Mutations in a minibinder designed against a staphylococcal GNAT family acetyltransferase

The target was a GNAT family acetyltransferase from Staphylococcus. The site was a largely helical surface, with contributions from strands and loops, that mixed nonpolar and charged side chains. All structures and effects described here were computed by structure prediction, and none was measured.

Target sequence: MKVITIEDEIWLNEIAKIHEYLISENESNYQVTTTSISLRYEMLKARLKYSQDAIFVSEQNTTLEGFIWAHYEPQMSVVQIEVLYVKPEYRKQSIATHLKNTIEEWAISIGATVIESTVNIDNHSMIQLNNHLGYHTTHLKMTKNLKGKNE

Starting binder sequence: MTEEEKEELKLQMDRQALKIWEFERKYFSVKRNGGPGSEYMLQKFKALKQEAEDEYFRLKAIYENN

Folding the sequences together gives this model.
Amino acid sequence: MKVITIEDEIWLNEIAKIHEYLISENESNYQVTTTSISLRYEMLKARLKYSQDAIFVSEQNTTLEGFIWAHYEPQMSVVQIEVLYVKPEYRKQSIATHLKNTIEEWAISIGATVIESTVNIDNHSMIQLNNHLGYHTTHLKMTKNLKGKNE
Amino acid sequence: MTEEEKEELKLQMDRQALKIWEFERKYFSVKRNGGPGSEYMLQKFKALKQEAEDEYFRLKAIYENN
């Protein structure tokens, strides 16, 4: 695992690009542009510089396999996982497990008492991995669409 | 522009980048969670994010043209 700092510009630019595409996959109105990627890159650097954030990369011969980014909120003694991503071609190699183990070790070292992850209900493999690693579901968000009632 | 002025401008740009991230995170949190007043809060965080983006690019134009 590689620890990412603000000097790791190539890694941070690739992470910014991946993060932008992850957002666009979940938000139909979100446009990924050269400008938006550049802004995401600057936001990542600012977070590493001014906040208690960590980014770890799993790489093979300078090729990104996946990454994890987490933020420590010291007032609550909580680490929040912001992003965990493994490239499709590198899945089923325990990379996600290794990244989560690494970020949990970091969280313990910085003084966190709780680590949190928000997972889509449809992401069954991540839910299963989290259960295996000792995470517990605390809340479920349930919604009902009322727009059909007024149409 | 001096190197000190450039570094101060870069610091101001960094502060805007942190605001953009913060308001975007709040926007997506409200969108995910919903509840009473969520429409107002979505508009509020969207506007605050846009203000920070506008200021970031204003500063960036000054930084790159000097």

The starting minibinder had 66 residues. Its first helix ran from target Tyr50, past target Met43, to target Glu27, while its second helix covered target Leu39. Below, residues belong to the binder unless assigned to the target.

In trial 1, predicted affinity after Glu24Met + Glu53Val stood below that of the starting design. Glu24, in the first helix, had formed a salt bridge with target Arg40, whereas methionine lay against target Tyr30. Valine preserved the second helix's contact with target Leu39, so the lost charge pair seemed the likelier cause.

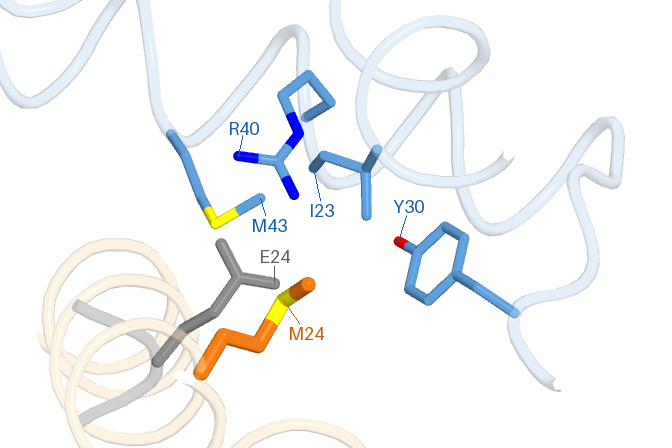
Glu24Met is shown with the old side chain in gray, the new one in orange, and target Ile23, Tyr30, Arg40 and Met43 in blue. Here and below, any dashes link polar atoms that lie close in one sampled model; the text counts only contacts that most of the models share.

In trial 2, the Asp14Gln + Gly35Phe variant, modelled with the target, was seemingly a far weaker binder. Asp14, in the first helix, had formed a salt bridge with target Lys49 and a hydrogen bond with target Tyr50, while lying near the like charge of target Glu42. Glutamine kept the hydrogen bond but neither charge interaction, and Trp21 gained a contact with target His19. Losing the salt bridge may have outweighed any relief of repulsion, although loop position 35, with no stable target contact in either form, could have acted indirectly.

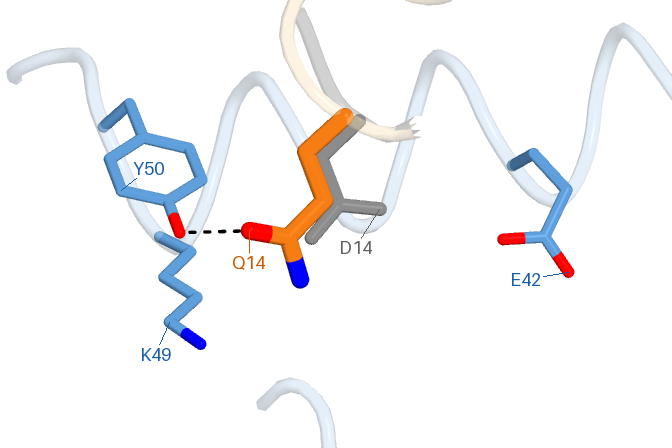
Asp14Gln is shown with target Glu42, Lys49 and Tyr50.

With Arg25Tyr + Tyr56Lys, in trial 3, predicted affinity fell sharply. Tyr56, in the second helix, had rested on target Leu39 and Glu42, while Arg25, in the first, only grazed target Glu82. Lysine may have been a poor substitute for a ring covering leucine, but the variant could not be placed reliably, leaving its contacts unknown.

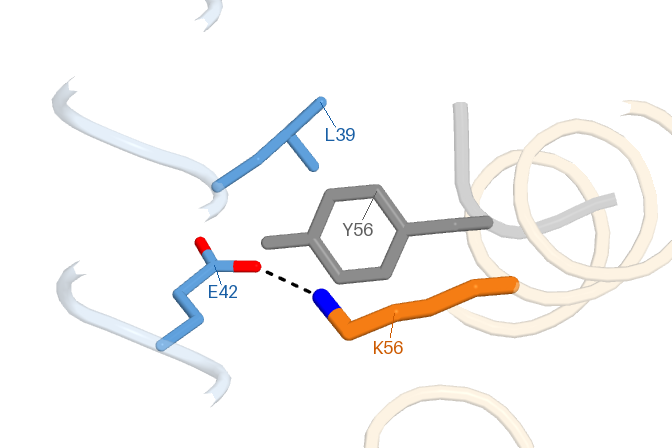
Tyr56Lys is shown with target Leu39 and Glu42.

Carrying Asp14Phe + Phe57Trp, the modelled complex of trial 4 appeared much less stable than that of the best design so far. Phe14 lay against target Ala46, Lys49 and Tyr50 but could form neither the salt bridge nor the hydrogen bond. Trp57, in the second helix, retained contact with target Thr35 and Leu39. Nonpolar packing apparently did not replace the aspartate's polar bonds, though the bulkier tryptophan may also have contributed.

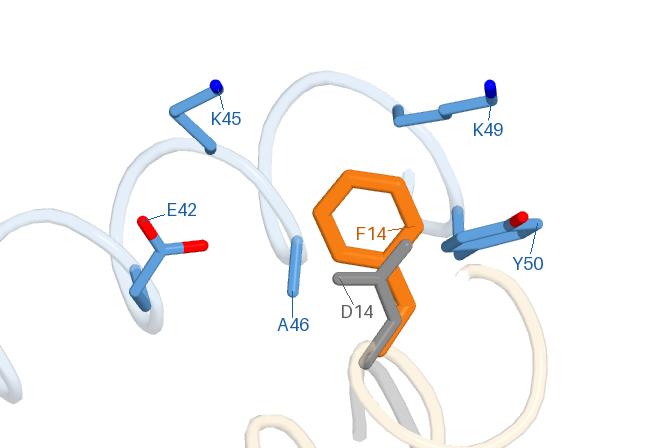
Asp14Phe is shown with target Glu42, Lys45, Ala46, Lys49 and Tyr50.

With Leu11Ile + Lys31Ala, in trial 5, computed binding came out about equal to that of the best design so far. Toward opposite ends of the first helix, isoleucine loosened the contact with target Tyr50 and alanine removed a salt bridge with target Glu27. Neither interaction seemed essential, and the mutations were not kept.

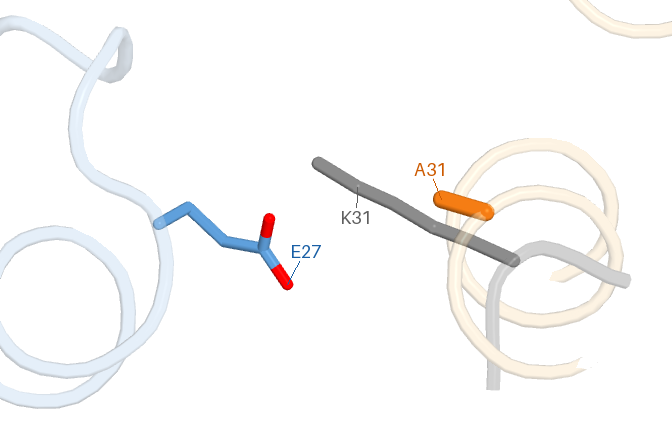
Lys31Ala is shown with target Glu27.

In trial 6, predicted affinity following Glu24Arg + Phe57Leu decreased greatly. Arginine put a positive charge where glutamate had paired with target Arg40, and leucine removed the ring that had covered target Thr35 and Leu39. Repulsion between the arginines was plausible, but the binder's placement was too uncertain to show it.

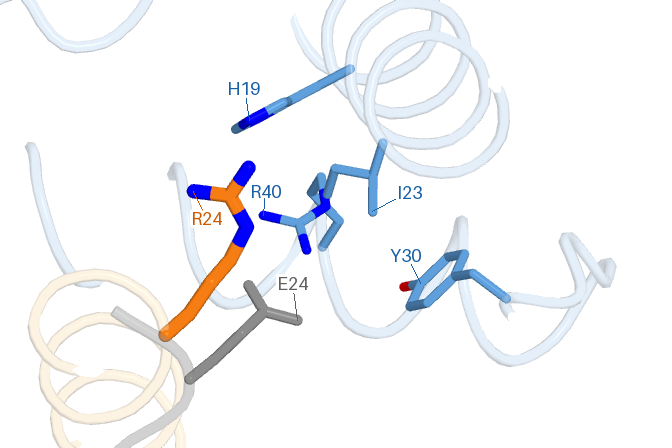
Glu24Arg is shown with target His19, Ile23, Tyr30 and Arg40.

In trial 7, predicted affinity after Lys10Val + Lys31Glu stood level with that of the best design so far, which was retained. Position 10, in the first helix, exchanged a marginal contact with target Glu42 for one with target Lys49. Glu31 turned the salt bridge with target Glu27 into a meeting of like charges, while Ala17 and Phe28 gained contacts with target Glu42 and Tyr30, respectively. As in trial 5, the charge at position 31 seemed to matter little.

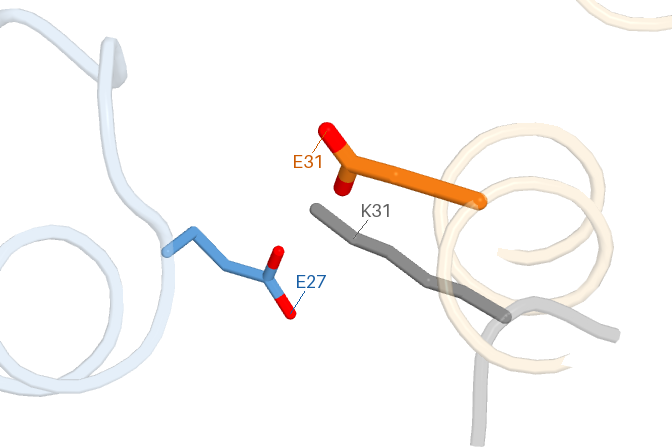
Lys31Glu is shown with target Glu27.

In trial 8, the modelled Leu11Ala + Leu18Phe variant was seemingly a weaker binder. Ala11 scarcely reached target Tyr50. Phe18, in the first helix, met target Ala46, Arg47 and Tyr50 as leucine had, but Ala17 lost contact with target Met43. The larger ring may have propped the helix away from the surface, although the two mutations were not tested separately.

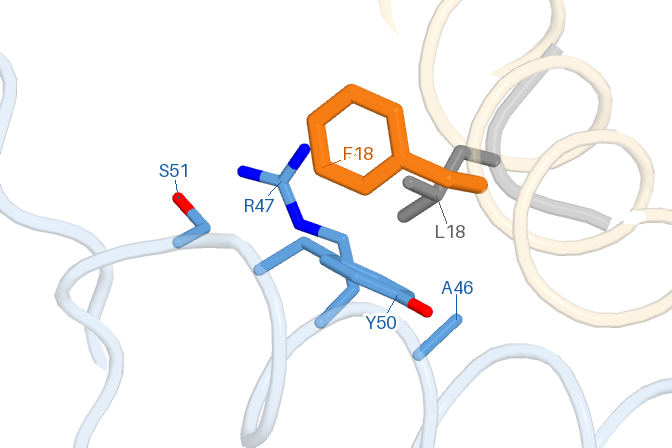
Leu18Phe is shown with target Ala46, Arg47, Tyr50 and Ser51.

With Leu18Tyr + Arg32Lys, in trial 9, predicted affinity fell. Tyrosine kept the leucine's neighbours and added a hydrogen bond to target Ser51, yet Ala17 again parted from target Met43. Position 32, late in the first helix, only brushed target Thr118 and Lys141 in either form. The shared pattern suggested that an aromatic ring fitted position 18 less well than leucine.

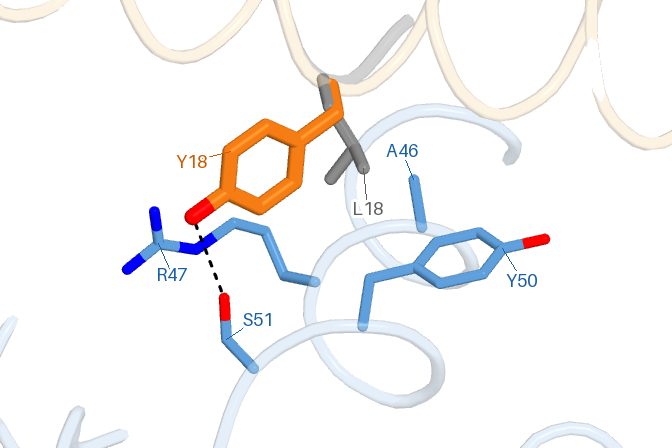
Leu18Tyr is shown with target Ala46, Arg47, Tyr50 and Ser51.

Carrying Asp14Gln + Ile20Met, the modelled complex of trial 10 appeared far less stable than that of the best design so far. Glutamine still lay against target Tyr50, this time with neither the hydrogen bond to it nor the salt bridge to target Lys49. Met20, in the first helix, kept the isoleucine's contact with target Leu39 but lost target Met43, and Ala17 gained target Glu42. Either mutation could have been responsible, though Asp14Gln had now accompanied two large losses.

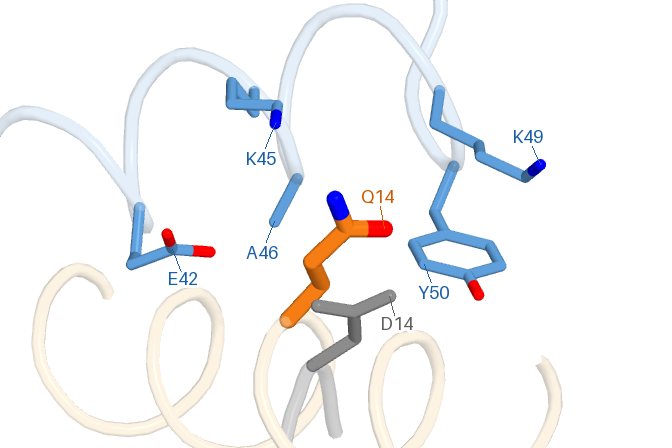
Asp14Gln is shown with target Glu42, Lys45, Ala46, Lys49 and Tyr50.

With Trp21Phe + Phe57Tyr, in trial 11, computed binding came out stronger than for the best design so far, and both mutations were carried forward. Trp21, in the middle of the first helix, had touched target Met43, Arg47, Trp69 and Glu82, of which phenylalanine retained Arg47 and Trp69. Tyr57 sat more loosely on target Thr35 and Leu39 than phenylalanine had. These reduced contacts did not explain the gain, and neither mutation could be credited alone.

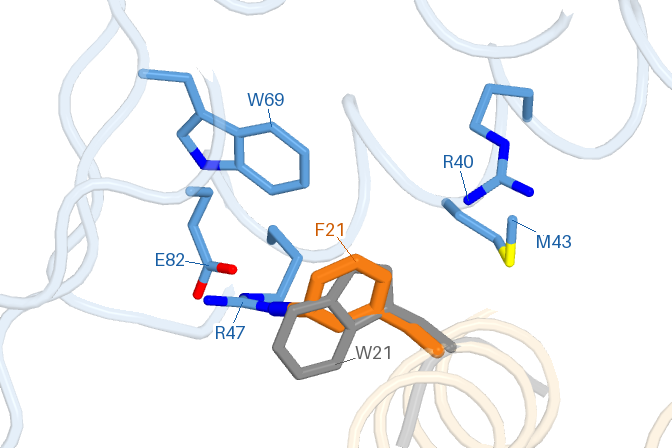
Trp21Phe is shown with target Arg40, Met43, Arg47, Trp69 and Glu82.

In trial 12, predicted affinity following Arg15Met + Ala17Leu increased over that of the trial 11 design, and this first-helix pair was also carried forward. Arg15 had made no lasting target contact, whereas methionine settled against target Tyr50. Leu17 extended the alanine's contact with target Met43 to target Glu42 and Ala46. Meanwhile, target Glu42 lost both a salt bridge with Lys10 and its closeness to Asp14. Fuller nonpolar coverage of the target helix probably accounted for the gain, though each mutation's share was unknown.

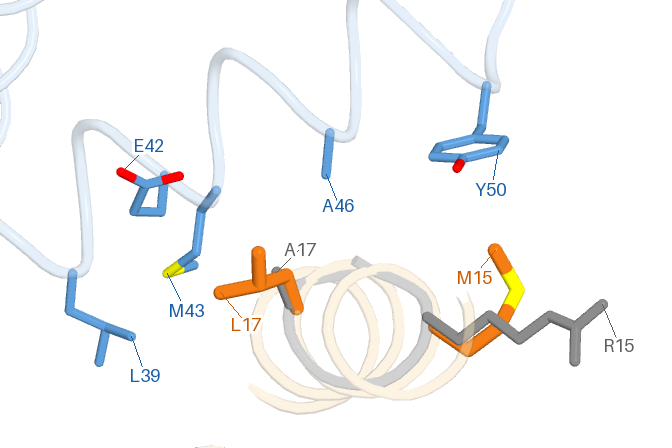
Arg15Met + Ala17Leu is shown with target Leu39, Glu42, Met43, Ala46 and Tyr50.

In trial 13, predicted affinity after Leu11Met + Asp14Leu stood far below that of the best design so far. Leu14 touched target Tyr50 without the aspartate's hydrogen bond. Positions 11 and 15 lost hold of that ring, and Leu17 and Leu18 lost target Ala46. Leu17 gained target Leu39 and Asn33 gained a hydrogen bond to target Lys141, evidently without compensating. Asp14 had no salt bridge with target Lys49 in the parent design, so its value probably went beyond that pairing.

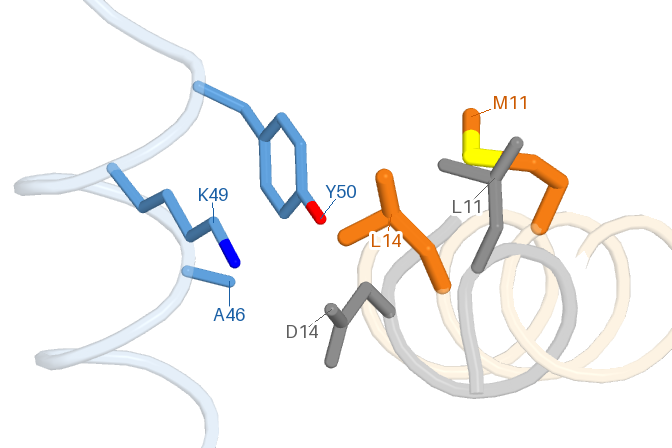
Leu11Met + Asp14Leu is shown with target Ala46, Lys49 and Tyr50.

In trial 14, the modelled Glu3Lys + Phe45His variant was seemingly no different as a binder and was not kept. Neither position 3 in the first helix nor position 45 in the second engaged the target consistently, before or after, which probably explained the tolerance.

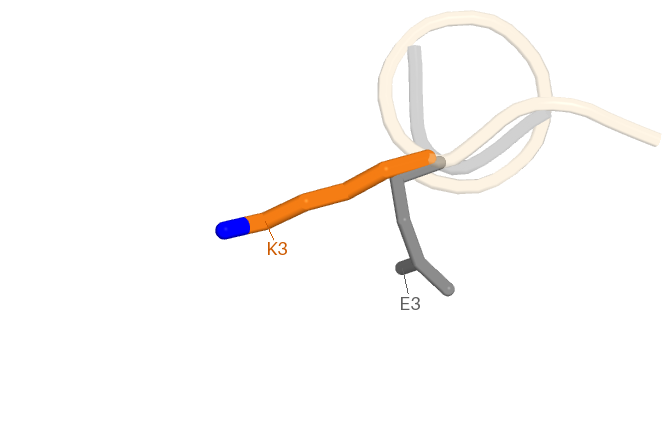
Glu3Lys is shown with no target residue near enough to be drawn.

With Leu11Phe + Asn33Glu, in trial 15, predicted affinity stayed where it was, and the pair was set aside. Phenylalanine took over the leucine's contact with target Tyr50. At the end of the first helix, Glu33 only skimmed target Lys141, to which Asn33 had made a backbone hydrogen bond. That bond seemed dispensable.

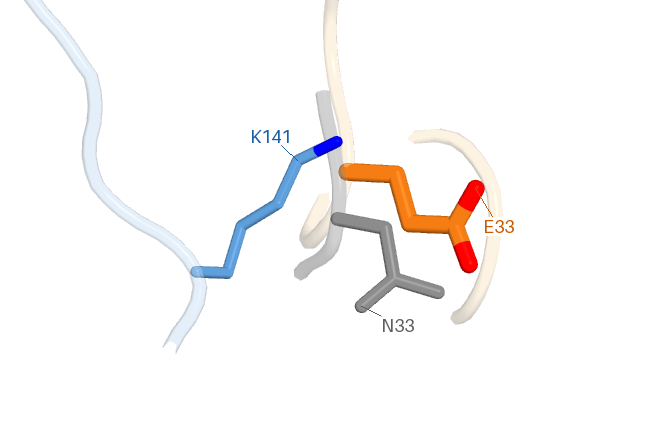
Asn33Glu is shown with target Lys141.

Carrying Ser29Lys + Asn33Glu, the modelled complex of trial 16 appeared as stable as that of the best design so far, which remained in place. Position 29, in the first helix, had no persistent target contact in either form. The backbone hydrogen bond to target Lys141 was again lost, and Arg25 no longer lay near the like charge of target Arg47. Together with trial 15, this suggested that the end of the helix contributed little.

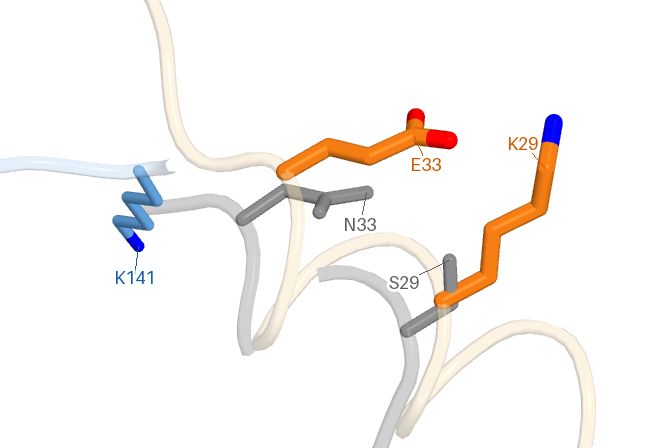
Ser29Lys + Asn33Glu is shown with target Lys141.

With Asp14Leu + Tyr57Arg, in trial 17, computed binding came out far weaker than for the best design so far. Leucine again removed the hydrogen bond to target Tyr50, Leu11 and Met15 came off that ring, and Leu17 lost target Ala46. Arg57 kept a faint contact with target Thr35 but none with target Leu39. The resemblance to trial 13 implied that Asp14 helped seat its nonpolar neighbours, although arginine may have added to the loss.

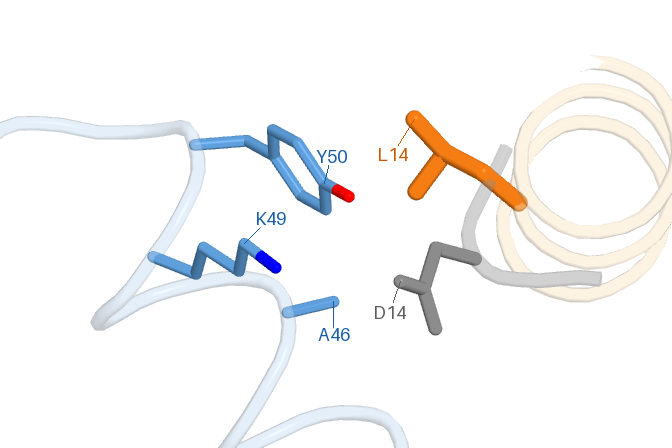
Asp14Leu is shown with target Ala46, Lys49 and Tyr50.

In trial 18, predicted affinity following Phe21Trp + Tyr40Glu was maintained, and the best design so far was unchanged. Tryptophan kept the phenylalanine's contacts with target Met43, Arg47 and Trp69, added target His19, Arg40 and Leu44, and hydrogen-bonded to the backbone of target Met43. Position 40, in the binder's second helix, formed no regular target contact either way, and Asn33 lost its backbone bond to target Lys141. Wider contact thus brought no predicted benefit, and either ring seemed acceptable at position 21.

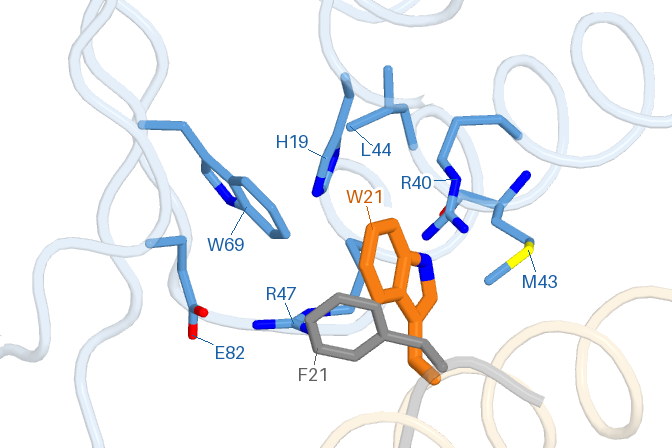
Phe21Trp is shown with target His19, Arg40, Met43, Leu44, Arg47, Trp69 and Glu82.

The best design overall was that of trial 12, carrying Arg15Met + Ala17Leu + Trp21Phe + Phe57Tyr. It was predicted to bind far more strongly than the starting design, and its interface was modelled with confidence.

Final binder sequence: MTEEEKEELKLQMDMQLLKIFEFERKYFSVKRNGGPGSEYMLQKFKALKQEAEDEYYRLKAIYENN

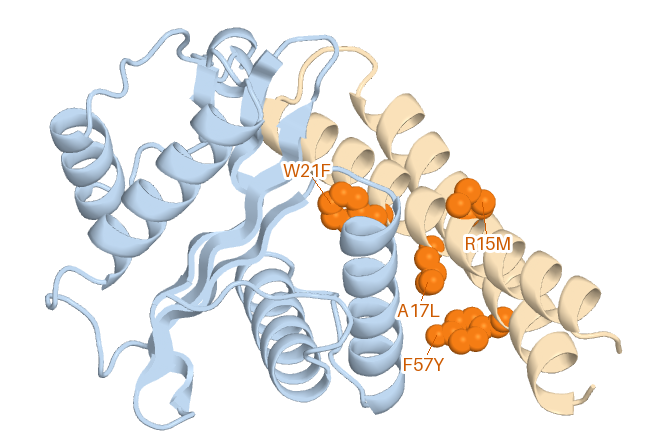
The whole final complex is shown with the target in pale blue, the binder in pale orange, and the side chains that differ from the start as orange spheres.

Overall, the predictions favored a binder helix that laid nonpolar side chains along target Met43, Ala46, Arg47 and Tyr50. Met15, Leu17, Leu18 and Ile20 supplied that surface, together with phenylalanine or tryptophan at position 21, which also reached target Trp69. The favored polar residues were Asp14, hydrogen-bonded to target Tyr50, and Glu24, paired with target Arg40. From the second helix, Tyr56 covered target Leu39. Because mutations always came in pairs, these preferences remained inferences.

The predictions argued most consistently against replacing Asp14, since every variant that did so fared far worse. They also disfavored variants that removed or reversed the charge of Glu24, put an aromatic ring at position 18, or exchanged Tyr56 for lysine. Position 11 accepted isoleucine or phenylalanine, and the outlying polar contacts of Lys31 and Asn33 could be given up with little change in predicted binding.